# Fitting a minibinder to an HK97 gp10 family phage protein

A tyrosine stands out at this site on the target, an HK97 gp10 family phage protein. It lies one helical turn from a glycine, among methionines, histidines and positively charged side chains.

Target sequence: MSMKFQSNRAAVMSRHLAAKKAAHTAIGQFVTSKAKLLAAVDTGNLRRSISSKAEQEKVVIGTSSDYGVYVEKGTGIYAEDGDGRKTPWMYRDPKSGKMVKTQGQHAQPYLRPAAENNKPQITQVGTRTYSSLMR

Starting minibinder, 83 residues: NALLSIDSNGKVGFATGDADEIKDPAKRKLAKMFQKKLAKNWLNTDKVLEITVKADDALKKIIEAKGDKKAAEKILKEFEKVQ

Co-folded model of the target and the binder:
Amino acid sequence: MSMKFQSNRAAVMSRHLAAKKAAHTAIGQFVTSKAKLLAAVDTGNLRRSISSKAEQEKVVIGTSSDYGVYVEKGTGIYAEDGDGRKTPWMYRDPKSGKMVKTQGQHAQPYLRPAAENNKPQITQVGTRTYSSLMR
Amino acid sequence: NALLSIDSNGKVGFATGDADEIKDPAKRKLAKMFQKKLAKNWLNTDKVLEITVKADDALKKIIEAKGDKKAAEKILKEFEKVQ
Repeated sequence: MSMKFQSNRAAVMSRHLAAKKAAHTAIGQFVTSKAKLLAAVDTGNLRRSISSKAEQEKVVIGTSSDYGVYVEKGTGIYAEDGDGRKTPWMYRDPKSGKMVKTQGQHAQPYLRPAAENNKPQITQVGTRTYSSLMR
Repeated sequence: NALLSIDSNGKVGFATGDADEIKDPAKRKLAKMFQKKLAKNWLNTDKVLEITVKADDALKKIIEAKGDKKAAEKILKEFEKVQ
């Protein structure tokens, strides 16, 4: 009878699930750091709004700021999804605090390139984190 | 530290700790192959379970072989085929 033996299999699988989630956490931290660098030409508020959430099967990286979404995708006549406002409007420039009239802004992506430009490093970060915890 | 182990009663399990510290060459090689396959497949939990079950079976067979090098190499070659 191998009751301890079956327990060891369960312990390995429990440890695997924890290591997988930790690998997603590490990937999220890495991509967040890259995204903050790409957003460095803007205010500290945008950079502070960038975060990640690790889940068991994925990690999600994003922004808590509506402004951050507009920077990523563009607005108005320049919106990448084509759903932007077509007439001019006013907004408060977060950098200067002044009201500015606009018809939109071109996308200046910071989230997508943080992931897409670093795929080999993301794989390495995830695999190294997992391997260290399973060792 | 539960990848591969043998307790004081000789029960087969998963080794603990650094694979380089395992003295038995066949068990050391199995532990290293196991760790490498987990690192390759960690996104797929069902595959990790399959690899774990098969590594456990291979360890049992190596222990039952009682140092027979040809038997151990056959067991290791079969485990190597696990993707």

All structures here are computed, and every effect on binding is judged from a model's rating of the interface, not measured. Each variant is made from the incumbent, the best design so far, and its mutations carry forward only if it takes that place.

## V48→Q and D56→I

In binder helix 2, V48 rests against target M13 and H16, while D56 forms a salt bridge with target R9. What happens when the first turns polar and the second hydrophobic?

Predicted affinity falls steeply, and the model cannot place the binder reliably. Losing the charge pair or weakening the nonpolar contact could each be responsible.

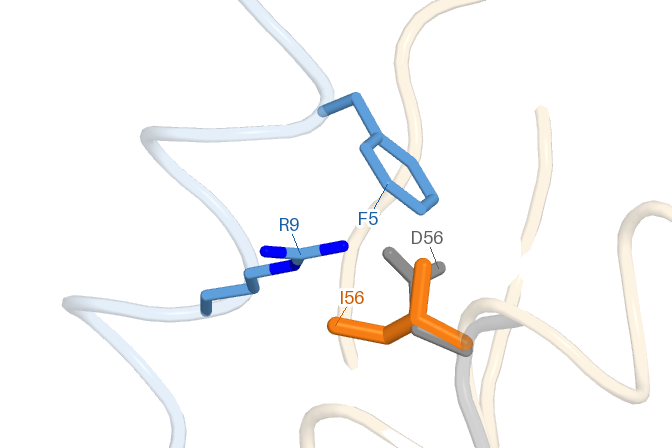
D56→I overlaid on the incumbent's pose near target F5 and R9, with the old side chain gray, the new one orange and target residues blue. These views use one predicted model apiece and draw its polar contacts as dashes; the text follows the consensus of the predictions, so the two can differ.

## K27→P and L43→K

Binder K27, in helix 1, has no lasting contact, and loop residue L43 makes a backbone hydrogen bond to target K20. How do proline and lysine fare here?

The pair is predicted to boost binding greatly, and this variant becomes the incumbent. K43 keeps the backbone bond, while the binder shifts and brings its I63 against target M3 and F5. Proline may reshape the backbone, or lysine may suit the loop better, but neither mutation is tested alone.

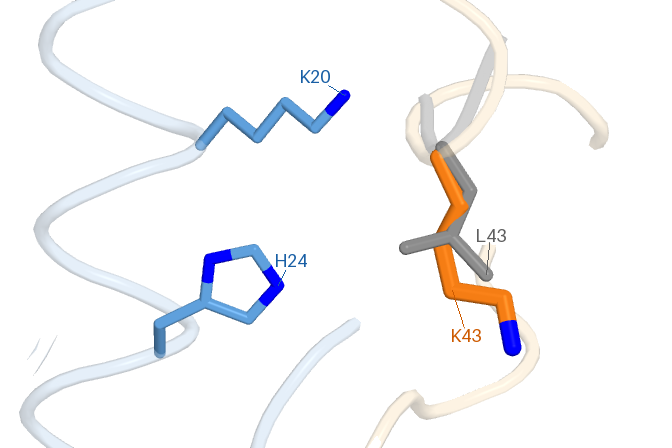
L43→K beside target K20 and H24.

## N1→E, F14→R, F34→V and L49→I

In the binder's loops, N1 has no regular partner and F14 grazes target V12. F34 in helix 1 also meets target V12, and L49 in helix 2 touches target M13. What follows from replacing all four?

By the model, the variant is far less likely to bind. No dependable arrangement emerges, perhaps because removing two aromatic rings disturbs both fold and interface.

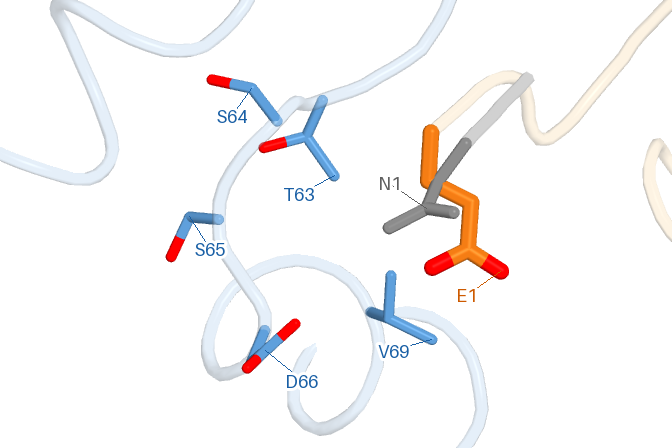
N1→E with target T63, S64, S65, D66 and V69.

## S5→D and D56→S

Binder loop residue S5 makes no stable contact. D56 now lies against target F5, S7 and R9, hydrogen bonding to the serine and pairing with the arginine. What if these two binder residues trade identities?

Predicted affinity drops sharply, leaving no convincing complex. Serine cannot form the salt bridge, a plausible cause, though the new loop charge may also matter.

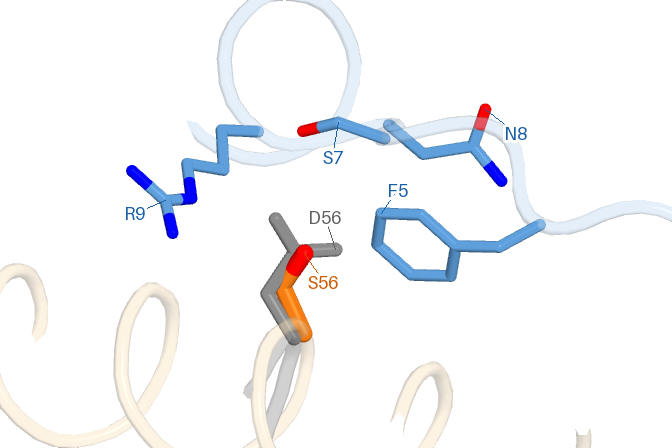
D56→S overlaid on the incumbent's pose, with target F5, S7, N8 and R9.

## I6→V, D18→N, L49→M and D56→N

Binder D18, in a loop, pairs with target R135, as D56 does with target R9. L49 touches target M13, and loop residue I6 has no consistent partner. What do four conservative mutations add up to?

They are predicted to diminish binding. Both salt bridges disappear, although N56 touches target F5 and hydrogen bonds to target N8, and M49 still meets target M13. The binder moves, taking its L59 and I63 off target F5. The acids may have helped hold it in register.

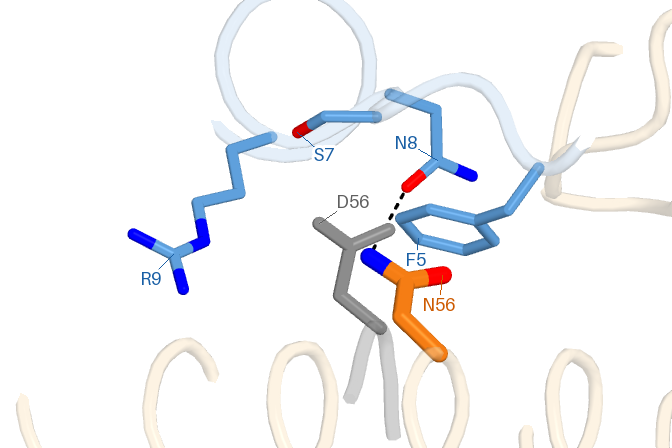
D56→N among target F5, S7, N8 and R9.

## L3→P and L59→G

Binder L3 is a loop residue without a steady contact, whereas L59 in helix 2 leans on target F5. How does the model respond to proline and glycine?

It finds binding much less likely and settles on no clear placement. Glycine removes the side chain that met the ring and may loosen the helix, but a cost from proline cannot be excluded.

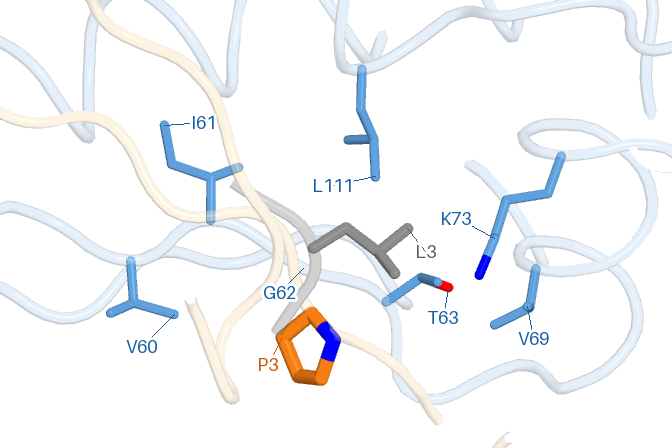
L3→P with target V60, I61, V69, K73 and L111.

## L4→I, K11→G, V12→F and W42→K

Binder loop residues L4, K11 and V12 lack firm contacts. W42, in another loop, nestles among target K20, A23, H24, I27, G126 and Y130 and hydrogen bonds to target T127. What comes of mutating them together?

A large fall in predicted affinity follows, with no trustworthy docking. Lysine probably cannot fill the space of tryptophan's broad ring, though three other mutations cloud that reading.

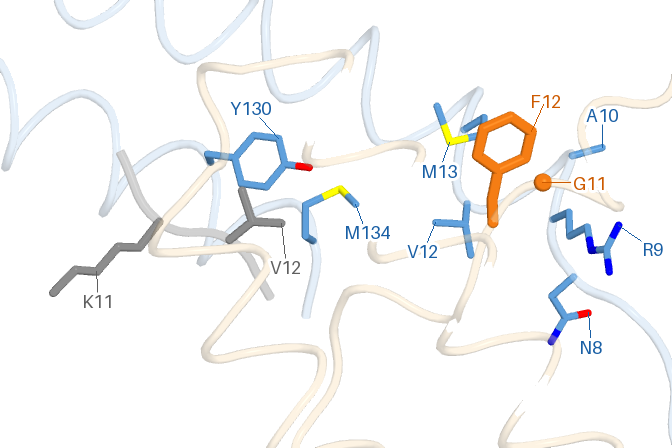
V12→F and K11→G overlaid on the incumbent's pose, near target N8, R9, V12, M13, Y130 and M134.

## S5→I and L49→W

Binder S5 has no settled partner, and L49 sits against target M13. What does extra hydrophobic bulk do?

It is predicted to diminish binding severely, and the binder's position becomes uncertain. Tryptophan may be too large beside the methionine, or isoleucine may upset the loop.

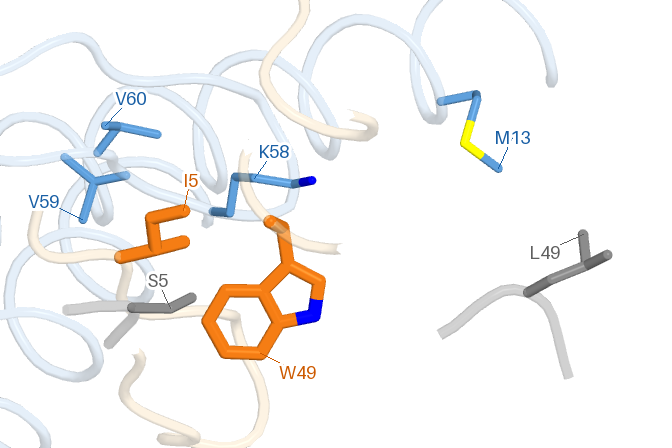
S5→I and L49→W with target M13, K58, V59 and V60.

## K43→R and D56→Y

Binder K43 has a backbone hydrogen bond to target K20, while D56 engages target F5, S7 and R9. Where do arginine and tyrosine leave the design?

It is far less likely to bind, by the model, which offers no reliable complex. Arginine preserves lysine's charge, so suspicion falls mainly on the bulky, neutral tyrosine.

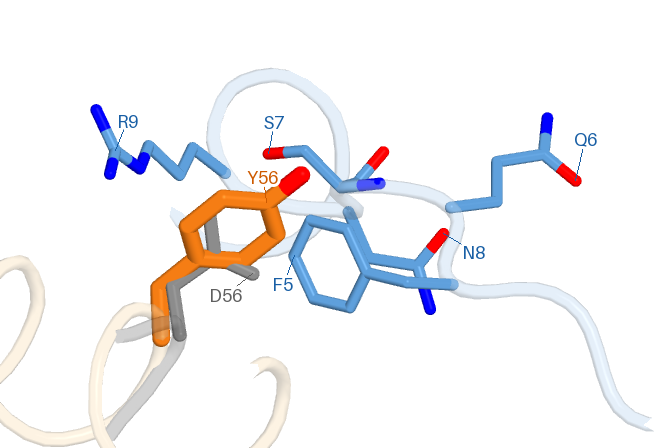
D56→Y overlaid on the incumbent's pose, beside target F5 through R9.

## N1→Q and L49→K

Binder N1 holds no lasting contact, and L49 touches target M13. What is the effect of a longer amide and a new positive charge?

Predicted affinity is essentially unchanged, so the incumbent stays. Q1 hydrogen bonds to target R15 without evident benefit. K49 still meets the methionine, probably using the hydrocarbon part of its side chain.

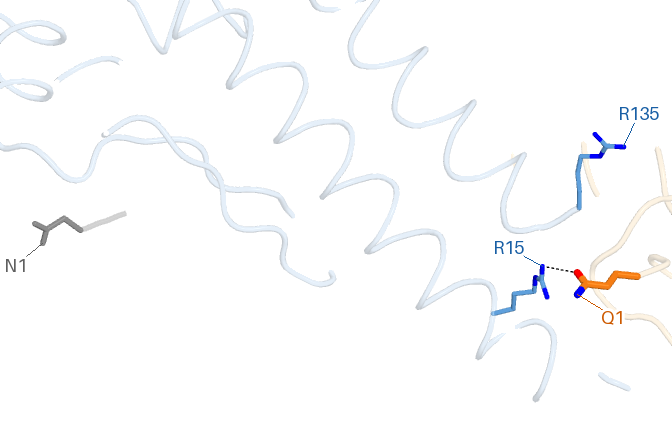
N1→Q near target R15 and R135, with the earlier binder overlaid on the variant's pose.

## D7→Q, N9→Q, I63→D and K66→E

Binder loop residues D7, N9 and K66 have no regular partners, while I63 in helix 2 covers target M3 and F5. How do two glutamines and two acids perform?

Together they are predicted to diminish binding greatly. Neither D63 nor E66 holds a contact. Q7 reaches target K58 and Q9 makes a backbone hydrogen bond to target K20, suggesting a different seating. Aspartate is probably a poor match for the nonpolar patch that isoleucine covered.

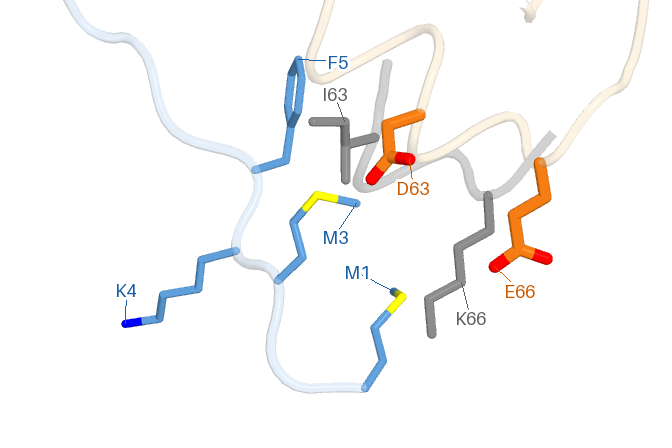
I63→D and K66→E with target M1, M3, K4 and F5.

## L38→I and T45→W

Binder L38, in helix 1, brushes target V12, Y130 and M134. T45, in helix 2, rests on target H16 and hydrogen bonds to it and to target K20. What happens when both are replaced?

Predicted affinity plunges, and no well-defined complex forms in the model. Tryptophan lacks threonine's hydroxyl and may crowd the histidine, while β-branched isoleucine could strain helix 1.

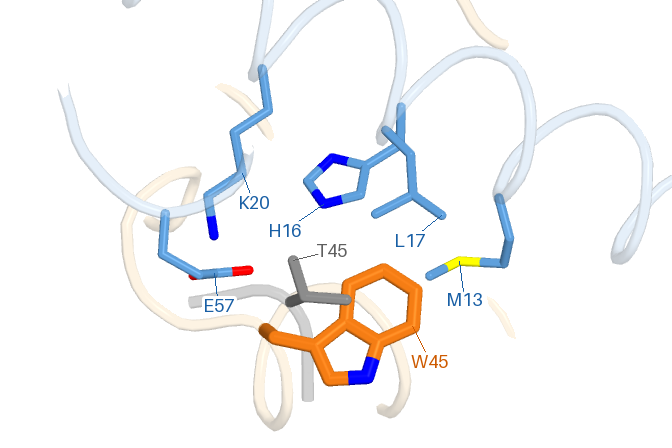
T45→W overlaid on the incumbent's pose, among target M13, H16, L17, K20 and E57.

## V12→M and L49→M

Binder V12 has no consistent contact, and L49 meets target M13. Does methionine at both positions make a difference?

The variant is about as likely to bind as the incumbent, by the model, and is not kept. Binder M12 touches target M3 and forms backbone-to-backbone hydrogen bonds with target K4 and Q6, while M49 retains target M13. The added contacts do not explain the flat result.

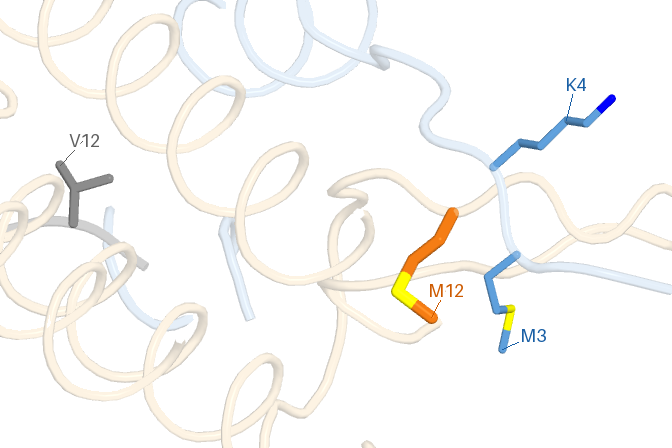
V12→M near target M3 and K4, with the earlier binder overlaid on the variant's pose.

## F14→K, D18→A, L38→F and D56→H

Binder F14 and L38 skim target V12, with L38 also brushing target Y130 and M134. D18 and D56 form salt bridges with target R135 and R9, respectively. How does this combination fare?

The model rates it much less likely to bind and cannot dock it with confidence. Removing both acids opposite arginines is a reasonable explanation, although the other mutations may contribute.

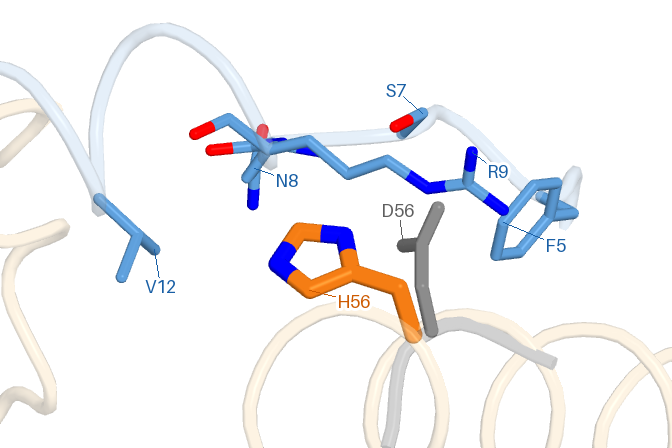
D56→H overlaid on the incumbent's pose, with target F5, S7, N8, R9 and V12.

## L3→Y and T52→M

Binder L3 lacks a stable partner, and T52 in helix 2 lies against target R9 and V12. What do larger side chains bring?

Predicted affinity stays about level, and the incumbent remains. Y3 grazes target R135, and M52 adds target M13 to its neighbors. Binder T45 also gains that methionine while V48 loses it, so packing seems to be redistributed with little net gain.

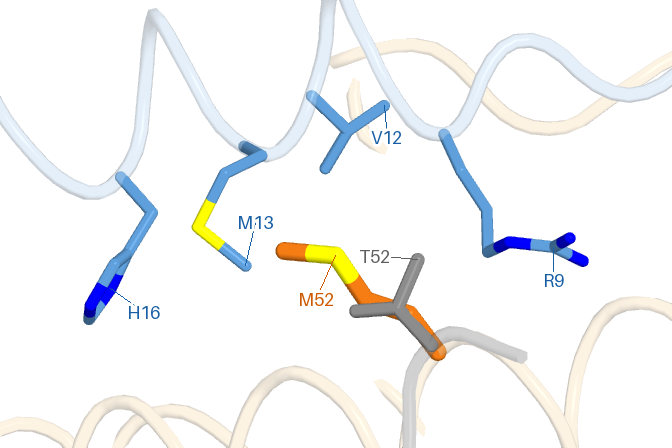
T52→M beside target R9, V12, M13 and H16.

## N1→I, L4→Q, V12→L and W42→Q

Binder N1, L4 and V12 make no persistent contacts, while W42 lies between the target helices bearing H24 and Y130. What results from these four loop mutations?

They are predicted to diminish binding drastically, with no credible placement. Glutamine, like lysine earlier, probably cannot replace the ring's broad packing, though neither is tested alone.

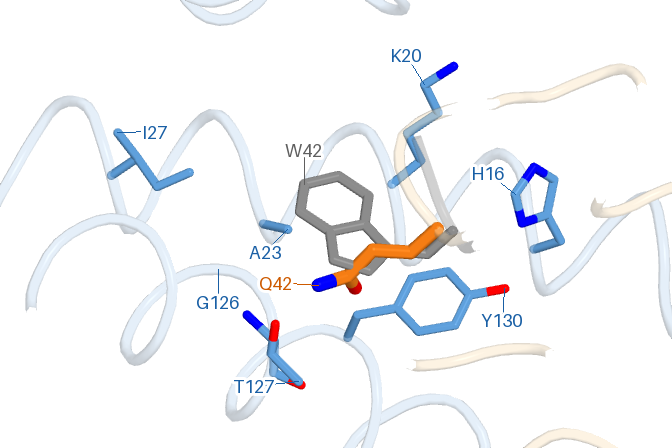
W42→Q overlaid on the incumbent's pose, among target K20, A23, I27, G126, T127 and Y130.

## L49→A and I63→M

Along binder helix 2, L49 touches target M13, and I63 touches target M3 and F5. What if both stay nonpolar but change shape?

Predicted affinity falls. A49 still reaches target M13, but the binder shifts and its M63 has no steady partner. Flexible methionine may fit the patch less well than isoleucine, and the smaller alanine could share the blame.

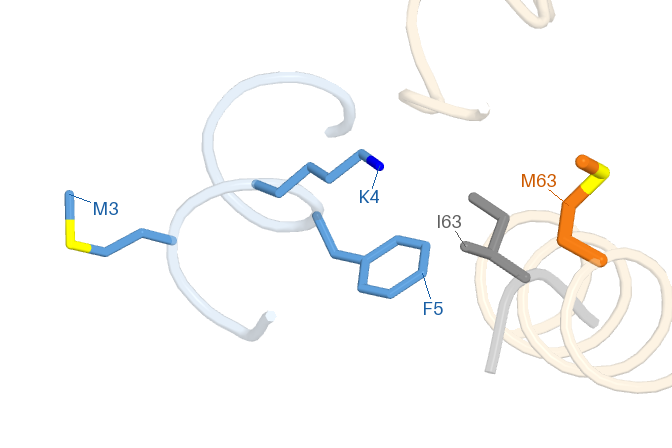
I63→M with target M3, K4 and F5.

## N1→Q, I6→P, D46→E and L49→K

Binder N1 and I6, in a loop, and D46, in helix 2, have no lasting contacts, while L49 rests on target M13. How does this set compare with the incumbent?

It is predicted to boost binding and becomes the new incumbent. P6 meets target M3, Q1 grazes target R15, K49 keeps target M13, and E46 has no regular partner. Binder T16 now lies against target M134, whose backbone hydrogen bonds to that of binder G17. Since N1→Q with L49→K makes little difference earlier, the gain seems to require I6→P, D46→E or both. Proline may stiffen the loop in a useful shape.

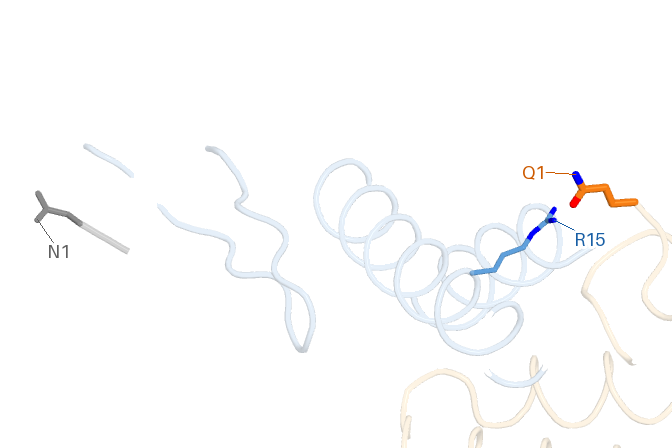
N1→Q near target R15, with the earlier binder overlaid on the variant's pose.

## What the predictions favor

The best design carries K27→P and L43→K, followed by N1→Q, I6→P, D46→E and L49→K. By the model, it is far more likely to bind than the starting design, and its interface is confidently predicted.

Final sequence: QALLSPDSNGKVGFATGDADEIKDPAPRKLAKMFQKKLAKNWKNTEKVKEITVKADDALKKIIEAKGDKKAAEKILKEFEKVQ

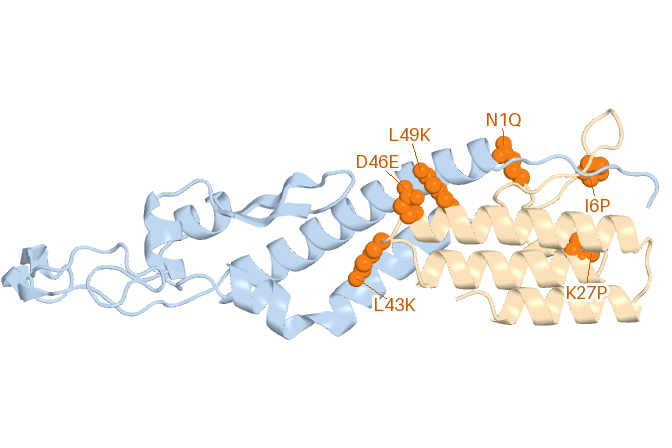
The whole final complex, with the target pale blue, the binder pale orange and side chains that differ from the start as orange spheres.

The predictions favor a broad aromatic ring at binder position 42, where tryptophan spans target A23, I27, G126 and Y130. Along helix 2, they favor a small hydrogen-bonding residue at 45 for target H16 and K20, a compact nonpolar one at 48, and aspartate at 56 for target S7 and R9. Branched hydrophobic residues at 59 and 63 suit target F5. Binder F34 and L38 add nonpolar packing, and the backbone at binder positions 12 and 17 pairs with target K4, Q6 and M134.

Binder position 49 accepts leucine, methionine or lysine, all offering an aliphatic stretch to target M13, and 52 accepts threonine or methionine. Because the mutations come in groups, the cautions remain inferences: avoid replacing the binder's W42, neutralizing D56, putting tryptophan at 45 or 49, or stripping hydrophobic side chains from 59 and 63.